Editing a minibinder against a DUF4352 protein

A surface that mixes charged, polar and greasy groups poses a chemical problem: a binder must cover the greasy parts while replacing the hydrogen bonds that the others make with water. Here that surface belongs to a DUF4352 domain-containing protein from Pseudonocardiaceae, and the binder has 63 residues. All structures and binding outcomes below are computational estimates, and none has been measured.

Target, possibly one domain of the protein: MKLRLLAVVVLISAAGCQAEQPSAPAPTTYELPPRQVRPDETALKLPPAKNGDTEFTLIGLAAGLPSITGSHTEFPAKGQFVRLRLVVTNTGTSSVLFDTGRQLLVDDQGATHPPEEQAMVIKRQPRQFDLGHGVRVEFDLYWDIPKDRKPVTLRAFGGPTITDMKNVTGTDIKL

Starting binder: QYYYVYDANGKLVSDPEESMKDRVKQLRKEMKGMSKSERKEVLERFKKRYPSEFEKYFKGEFQ

Each round edits the current lead, initially the starting binder, which the model cannot place confidently on the target. Residues belong to the binder unless marked as the target's.

Q: In round 1, how does predicted affinity change with p.Val5Phe, p.Asp7Trp and p.Arg49Val?

A: Predicted affinity falls. The edits put aromatic rings on the first strand and a nearby loop, and remove a positive charge from the second helix. Neither version docks convincingly, so contacts cannot explain the drop. The starting binder remains the current lead.

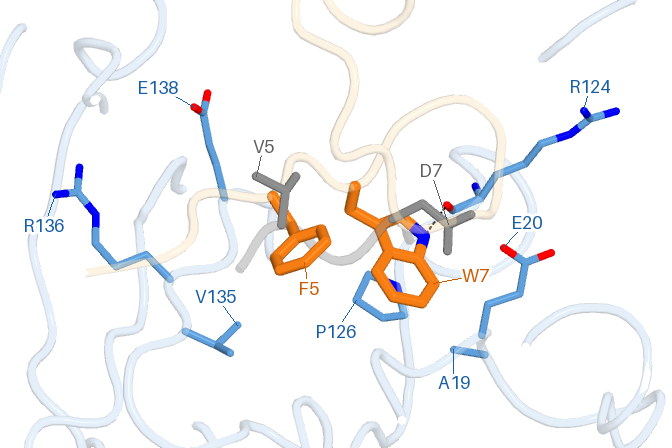
The old binder is laid onto the new pose at p.Asp7Trp and p.Val5Phe, with old side chains gray, new ones orange and target residues, including Arg124, Pro126, Arg136 and Glu138, blue. Throughout, dashed lines are the polar contacts of just the one model drawn; some don't hold up in repeat predictions, and the text doesn't count them.

Q: Would round 2's p.Gly10Val variant be expected to bind better or worse than the current lead?

A: Worse, and it is dropped. Valine may restrict a loop that glycine leaves flexible, but without a reliable pose this is a guess.

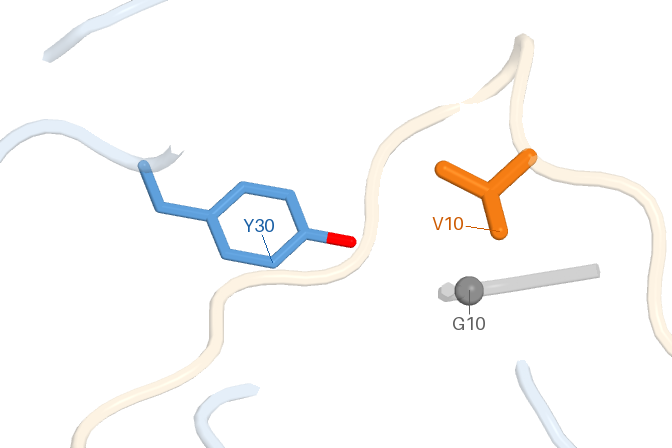
The site of p.Gly10Val is shown with target Tyr30, the old binder laid onto the new pose.

Q: Which way does computed affinity move in round 3, with p.Val5Asn, p.Ala8Asp and p.Asn9Tyr?

A: Nowhere much. A polar group on the strand, plus an acid and a ring in the following loop, still leave the binder's placement uncertain. The edits are not kept.

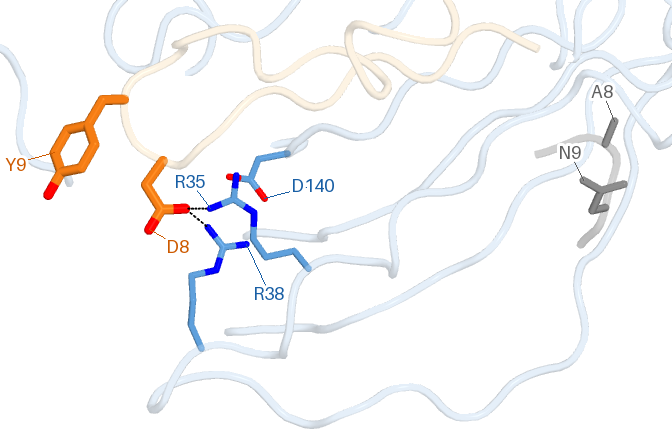
Target Arg35, Arg38 and Asp140 accompany p.Ala8Asp and p.Asn9Tyr, with the old binder laid onto the new pose.

Q: Is it true that round 4's p.Met34Leu would leave predicted binding unaffected?

A: No, predicted binding rises, and the edit is kept. The binder now settles into a pose, although Leu34, in a loop, makes no lasting contact with the target. Any benefit is presumably indirect, perhaps through the way the less flexible leucine packs within the binder.

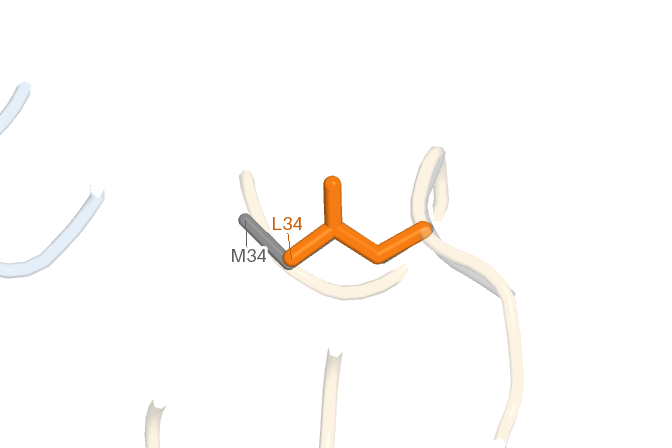
The old binder is laid onto the new pose at p.Met34Leu, with no target residue near enough to draw.

Q: How would you describe the modelled impact of p.Ala8Lys and p.Glu17Ala in round 5?

A: Strongly positive, and both loop edits join the current lead. Ala8 rests against target Gly134, while the longer Lys8 also reaches target His133. Glu17 has no persistent contact, but Ala17 forms a backbone-to-backbone hydrogen bond with target Asp130.

The pose shifts too. Pro16 gains a backbone hydrogen bond with target Gly132, and Glu18 lies against target His133 and bonds to its backbone. Removing an acid near target Asp130 may let the loop approach, though neither edit is tested alone.

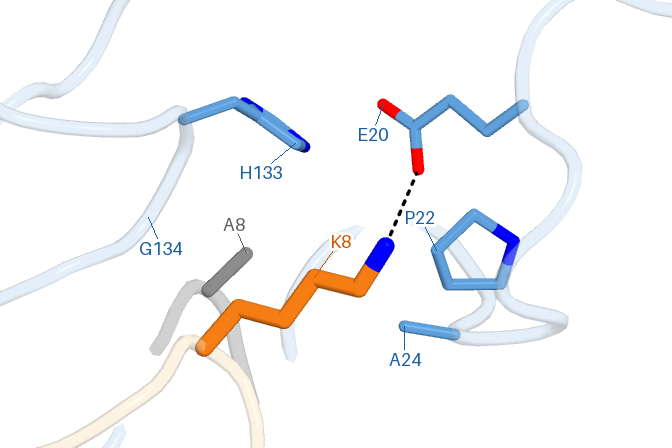
A close-up of p.Ala8Lys includes target Glu20, His133 and Gly134.

Q: After p.Lys29Arg, p.Glu30Gly and p.Val42Leu in round 6, is the binder predicted to bind more or less avidly?

A: Much less avidly, so the edits are discarded. Glu30, on the first helix, hydrogen-bonds to target Ser94 and Thr163, and glycine loses both bonds. Gln26 also stops packing against target Thr93, and Leu27 against target Ile162. Position 29 stays out of contact, and either residue at 42 meets target Thr163. Gly30 is the likeliest cause, since it removes a partner for two hydroxyls and tends to destabilize helices.

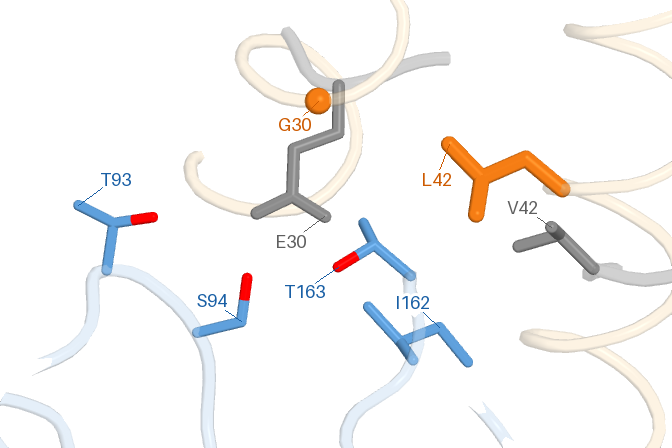
Target Thr93, Ser94, Ile162 and Thr163 are drawn with p.Glu30Gly and p.Val42Leu.

Q: In round 7, what change in predicted affinity follows p.Tyr3Leu?

A: Predicted affinity falls, and Tyr3 stays. Its ring, just before the first strand, lies against target Pro126 and Phe139. Leucine keeps the proline contact but trades the phenylalanine for target Val137 as the pose moves. This single edit suggests that the patch prefers a broad aromatic face to a branched aliphatic group.

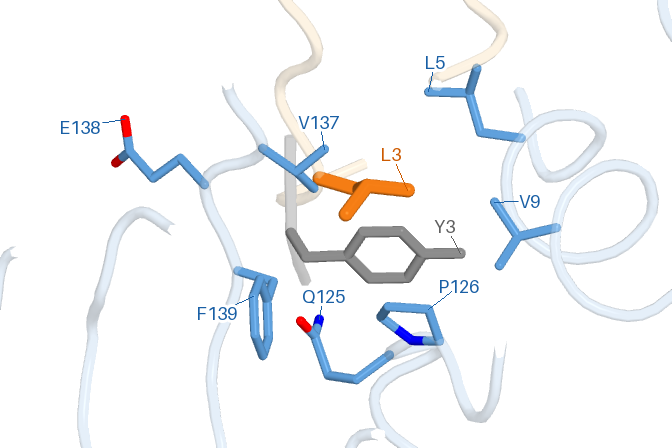
The edit p.Tyr3Leu appears with target Pro126, Val137 and Phe139.

Q: Would round 8's variant, with p.Tyr4Leu and p.Arg49Gly, be expected to bind better or worse than the current lead?

A: Far worse, and it is set aside. In the current lead, Tyr4 pairs its strand backbone with target Glu138 and leans on that residue. Arg49 lies along target Leu97 and forms a salt bridge with target Asp130. The variant has no dependable pose. Losing arginine's combination of reach and charge is a plausible cause, but the two edits cannot be separated.

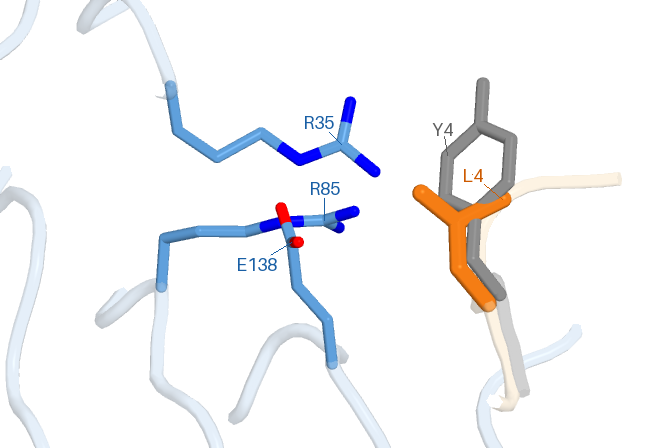
Target Arg35, Arg85 and Glu138 are shown around p.Tyr4Leu.

Q: Which way does computed affinity move with round 9's p.Tyr2Asp, p.Tyr4Lys and p.Arg23Ile?

A: It stays about where it is, and the current lead stands. Asp2 gives up tyrosine's packing against target Lys123 and Arg124, and Lys4 gives up packing against target Glu138. Their backbone bonds, to target Gln125 and Glu138 respectively, survive. Ile23, on the first helix, still touches target Ser95 but loses the salt bridge to target Asp130. Tyr3 adds a contact with target Gln125. The backbone bonds may matter more here than the lost side-chain contacts.

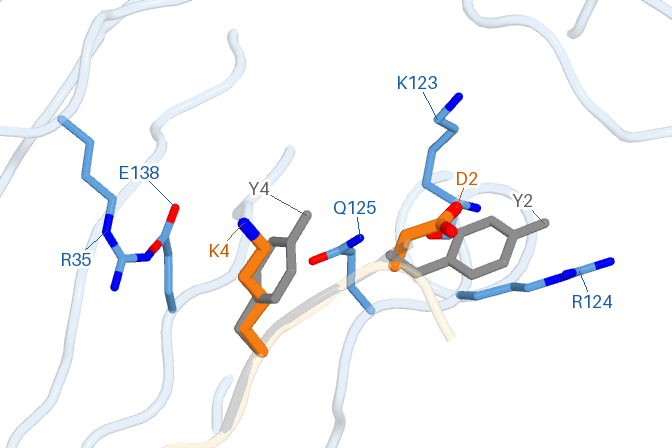
The view of p.Tyr4Lys and p.Tyr2Asp includes target Lys123, Arg124, Gln125 and Glu138.

Q: Is it true that p.Glu18Gly, in round 10, would leave predicted binding unaffected?

A: No, predicted binding drops, so Glu18 stays. Glutamate packs against target Gly132 and His133 and hydrogen-bonds to the histidine's backbone. Glycine holds none of these contacts, and the pose changes. A polar side chain seems to help secure this loop.

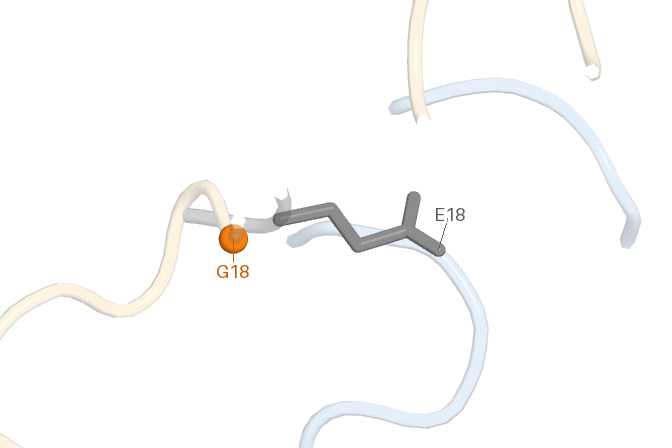
The old binder is laid onto the new pose at p.Glu18Gly, where no target residue is close enough to show.

Q: How would you describe the modelled impact of round 11's p.Tyr4Phe and p.Pro16Ser?

A: Strongly negative, and neither is kept. Pro16 normally sits against target Phe129 and makes a backbone bond with target Gly132, but the variant cannot be placed with confidence. Position 4 loses only a hydroxyl, and it tolerates lysine in round 9. Suspicion therefore falls on serine, which lacks proline's rigid, nonpolar ring.

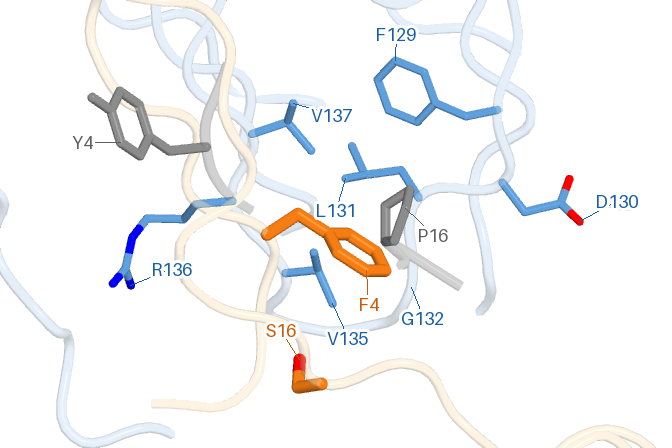
The p.Tyr4Phe and p.Pro16Ser variant is laid onto the earlier pose, near target Phe129, Gly132 and Val137.

Q: After round 12's p.Arg23Asn, p.Val42Ala and p.Arg45Asn, is the binder predicted to bind more or less avidly?

A: More avidly, and all three enter the current lead. Asn23 exchanges the salt bridge with target Asp130 for a hydrogen bond to target Ser95. On the second helix, Ala42 only grazes target Ile162 and Thr163, whereas valine packs against the threonine. Asn45 packs less than arginine but retains its bond to the backbone of target Ile162 and its contact with target Met165.

Gln26 gains packing against target Ser94, while Glu18 loses its packing against target Gly132 and His133. Shorter side chains may let the helices sit more comfortably, but no single edit can be credited.

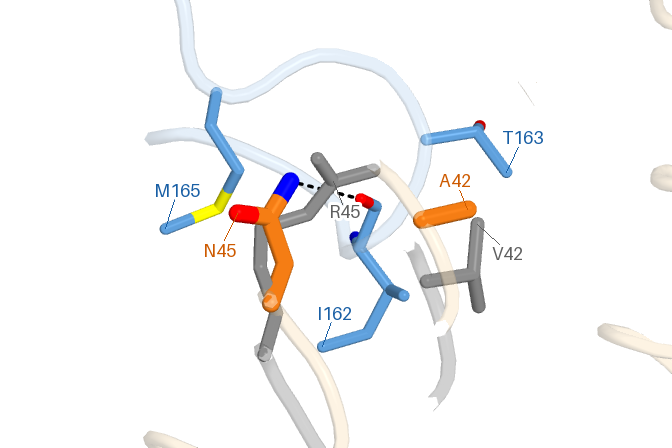
Target Ile162, Thr163 and Met165 are shown beside p.Arg45Asn and p.Val42Ala.

Q: In round 13, how does predicted affinity respond to p.Tyr4Thr and p.Glu41Ala?

A: Predicted affinity falls, and the pair is dropped. Thr4 keeps the backbone bond with target Glu138 but loses the ring's packing. Position 41, on the second helix, has no regular target contact either way. The cost could come from the lost packing or from an effect within the binder.

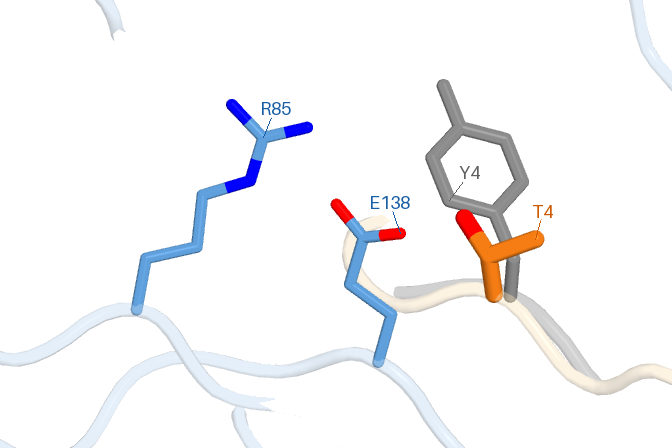
A close-up of p.Tyr4Thr shows target Arg85 and Glu138.

Q: Would round 14's variant, with p.Tyr2Pro and p.Tyr4Thr, be expected to bind better or worse than the current lead?

A: Neither; it is about the same and is not adopted. Pro2 loses contact with target Lys123 but still meets target Arg124, and the backbone bonds to target Gln125 and Glu138 persist. Since Thr4 is tolerated here, either Ala41 contributes to the previous drop or Pro2 offsets a cost of threonine.

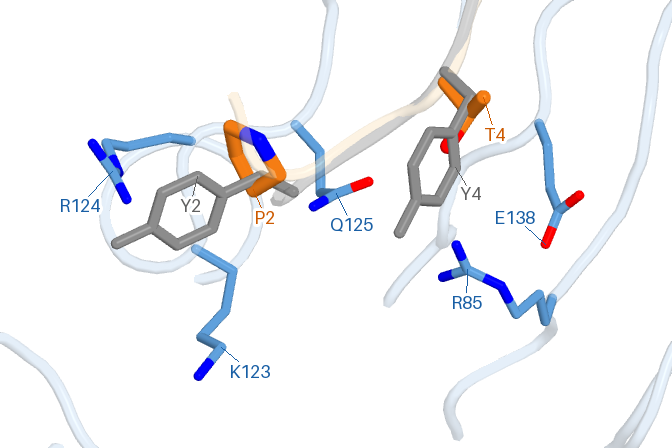
The edits p.Tyr2Pro and p.Tyr4Thr appear with target Lys123, Arg124, Gln125 and Glu138.

Q: Which way does computed affinity move with p.Glu18Asp and p.Ala42Pro in round 15?

A: Downward, so the current lead is unchanged. Asp18 adds packing against target Gly132 and His133 and another hydrogen bond to the histidine, while Pro42 remains at the fringe of the interface. In the shifted pose, Arg49 gains a bond to target Ser95 and Tyr50 meets target Ile162. However, Tyr6 leaves target Leu32, Ala17 loses its bond to target Asp130, and Asn23 its bond to target Ser95. Proline may distort the helix, or the shorter acid may pull the loop out of place.

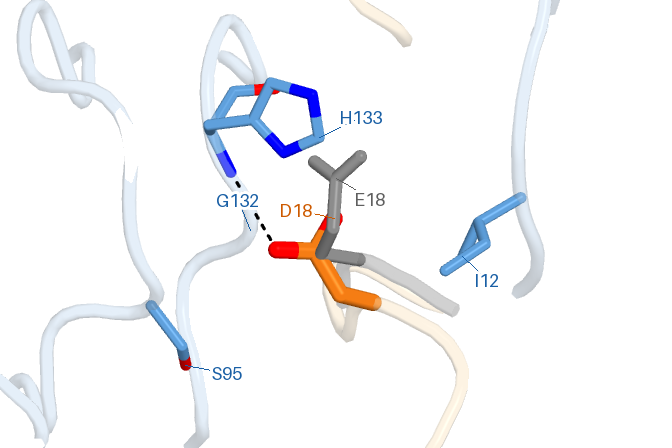
Target Ser95, Gly132 and His133 are drawn with p.Glu18Asp.

Q: Is it true that round 16's p.Asn23Ile, p.Gln26Asn and p.Tyr50Phe would leave predicted binding unaffected?

A: No, predicted binding drops sharply, and the edits are discarded. The pose moves and three hydrogen bonds disappear: Asn23 to target Ser95, Gln26 to target Thr93, and Tyr50 to target Asp130. Ile23 and Asn26 merely brush the target, while Phe50, in the loop after the second helix, packs against target Ile12 and Asp130 without a hydroxyl to donate. Because round 9 tolerates Ile23, the combined loss of polar contacts is a likelier explanation than isoleucine alone.

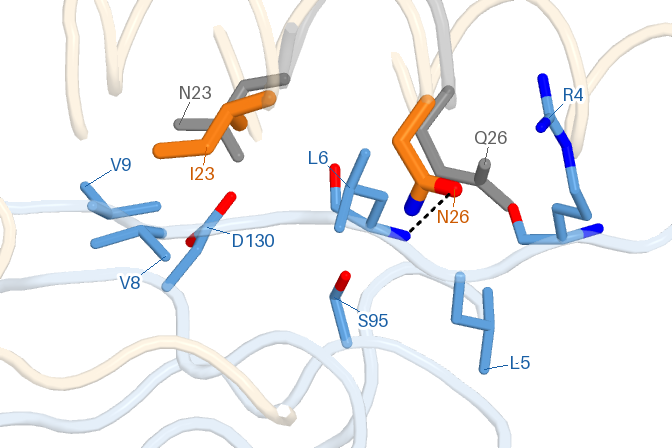
The old binder is laid onto the new pose at p.Gln26Asn and p.Asn23Ile, with target Ser95 and Asp130 among the residues drawn.

Q: How would you describe the modelled impact of p.Tyr2Gln and p.Asn23Tyr in round 17?

A: Strongly negative, and neither is kept. Gln2 preserves tyrosine's contacts. Tyr23 abandons target Ser95, reaching target Val96 and Leu97 and bonding to the backbone of target Pro160. Meanwhile Glu18 loses its bond to target His133, Gln26 its bond to target Thr93, and Glu30 its packing against target Thr163. The bulky ring probably disturbs the seating of the first helix.

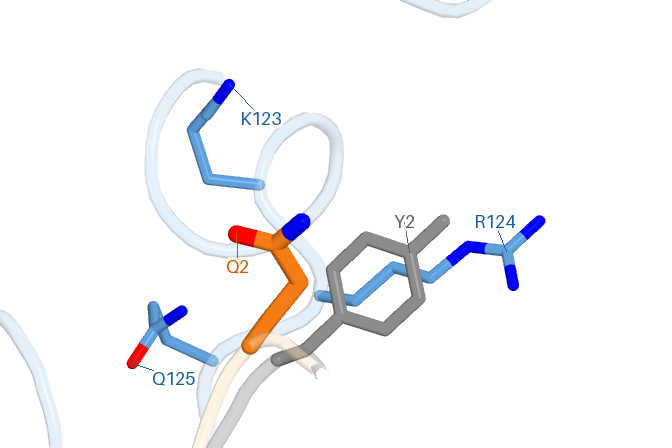
The edit p.Tyr2Gln is shown with target Lys123, Arg124 and Gln125.

The best design overall comes from round 12 and carries p.Ala8Lys, p.Glu17Ala, p.Arg23Asn, p.Met34Leu, p.Val42Ala and p.Arg45Asn. It has a confidently modelled interface and is predicted to bind far better than the starting binder.

Final binder: QYYYVYDKNGKLVSDPAESMKDNVKQLRKEMKGLSKSERKEALENFKKRYPSEFEKYFKGEFQ

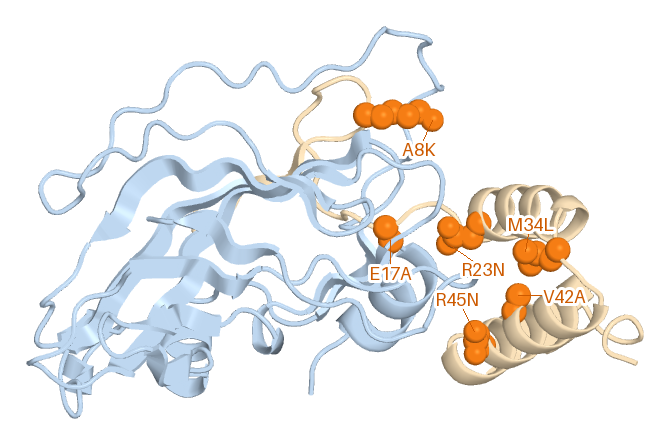
The whole final complex shows the target in pale blue, the binder in pale orange and the side chains that differ from the start as orange spheres.

For this target, the predictions favor a binder whose backbone does much of the work. Positions 4 and 6 pair with target Glu138 and Arg136, and positions 16 and 17 with target Gly132 and Asp130. Side chains at 2 and 4 can vary in some combinations. The favored design places an aromatic ring at 3 against target Pro126 and Phe139, proline at 16 against target Phe129, lysine at 8, alanine at 17 and glutamate at 18.

Around the helices, the predictions favor hydrogen-bonding side chains at 23, 26 and 30 for target Ser95, Thr93, Ser94 and Thr163. Leu27 and Phe46 cover target Ile162, Asn45 bonds to its backbone, and Arg49 and Tyr50 engage target Asp130. They disfavor leucine at 3 and glycine at 18. Less certainly, because these edits come in groups, they disfavor serine at 16, tyrosine at 23, proline at 42, glycine at 30 or 49, and removing several hydrogen bonds at once.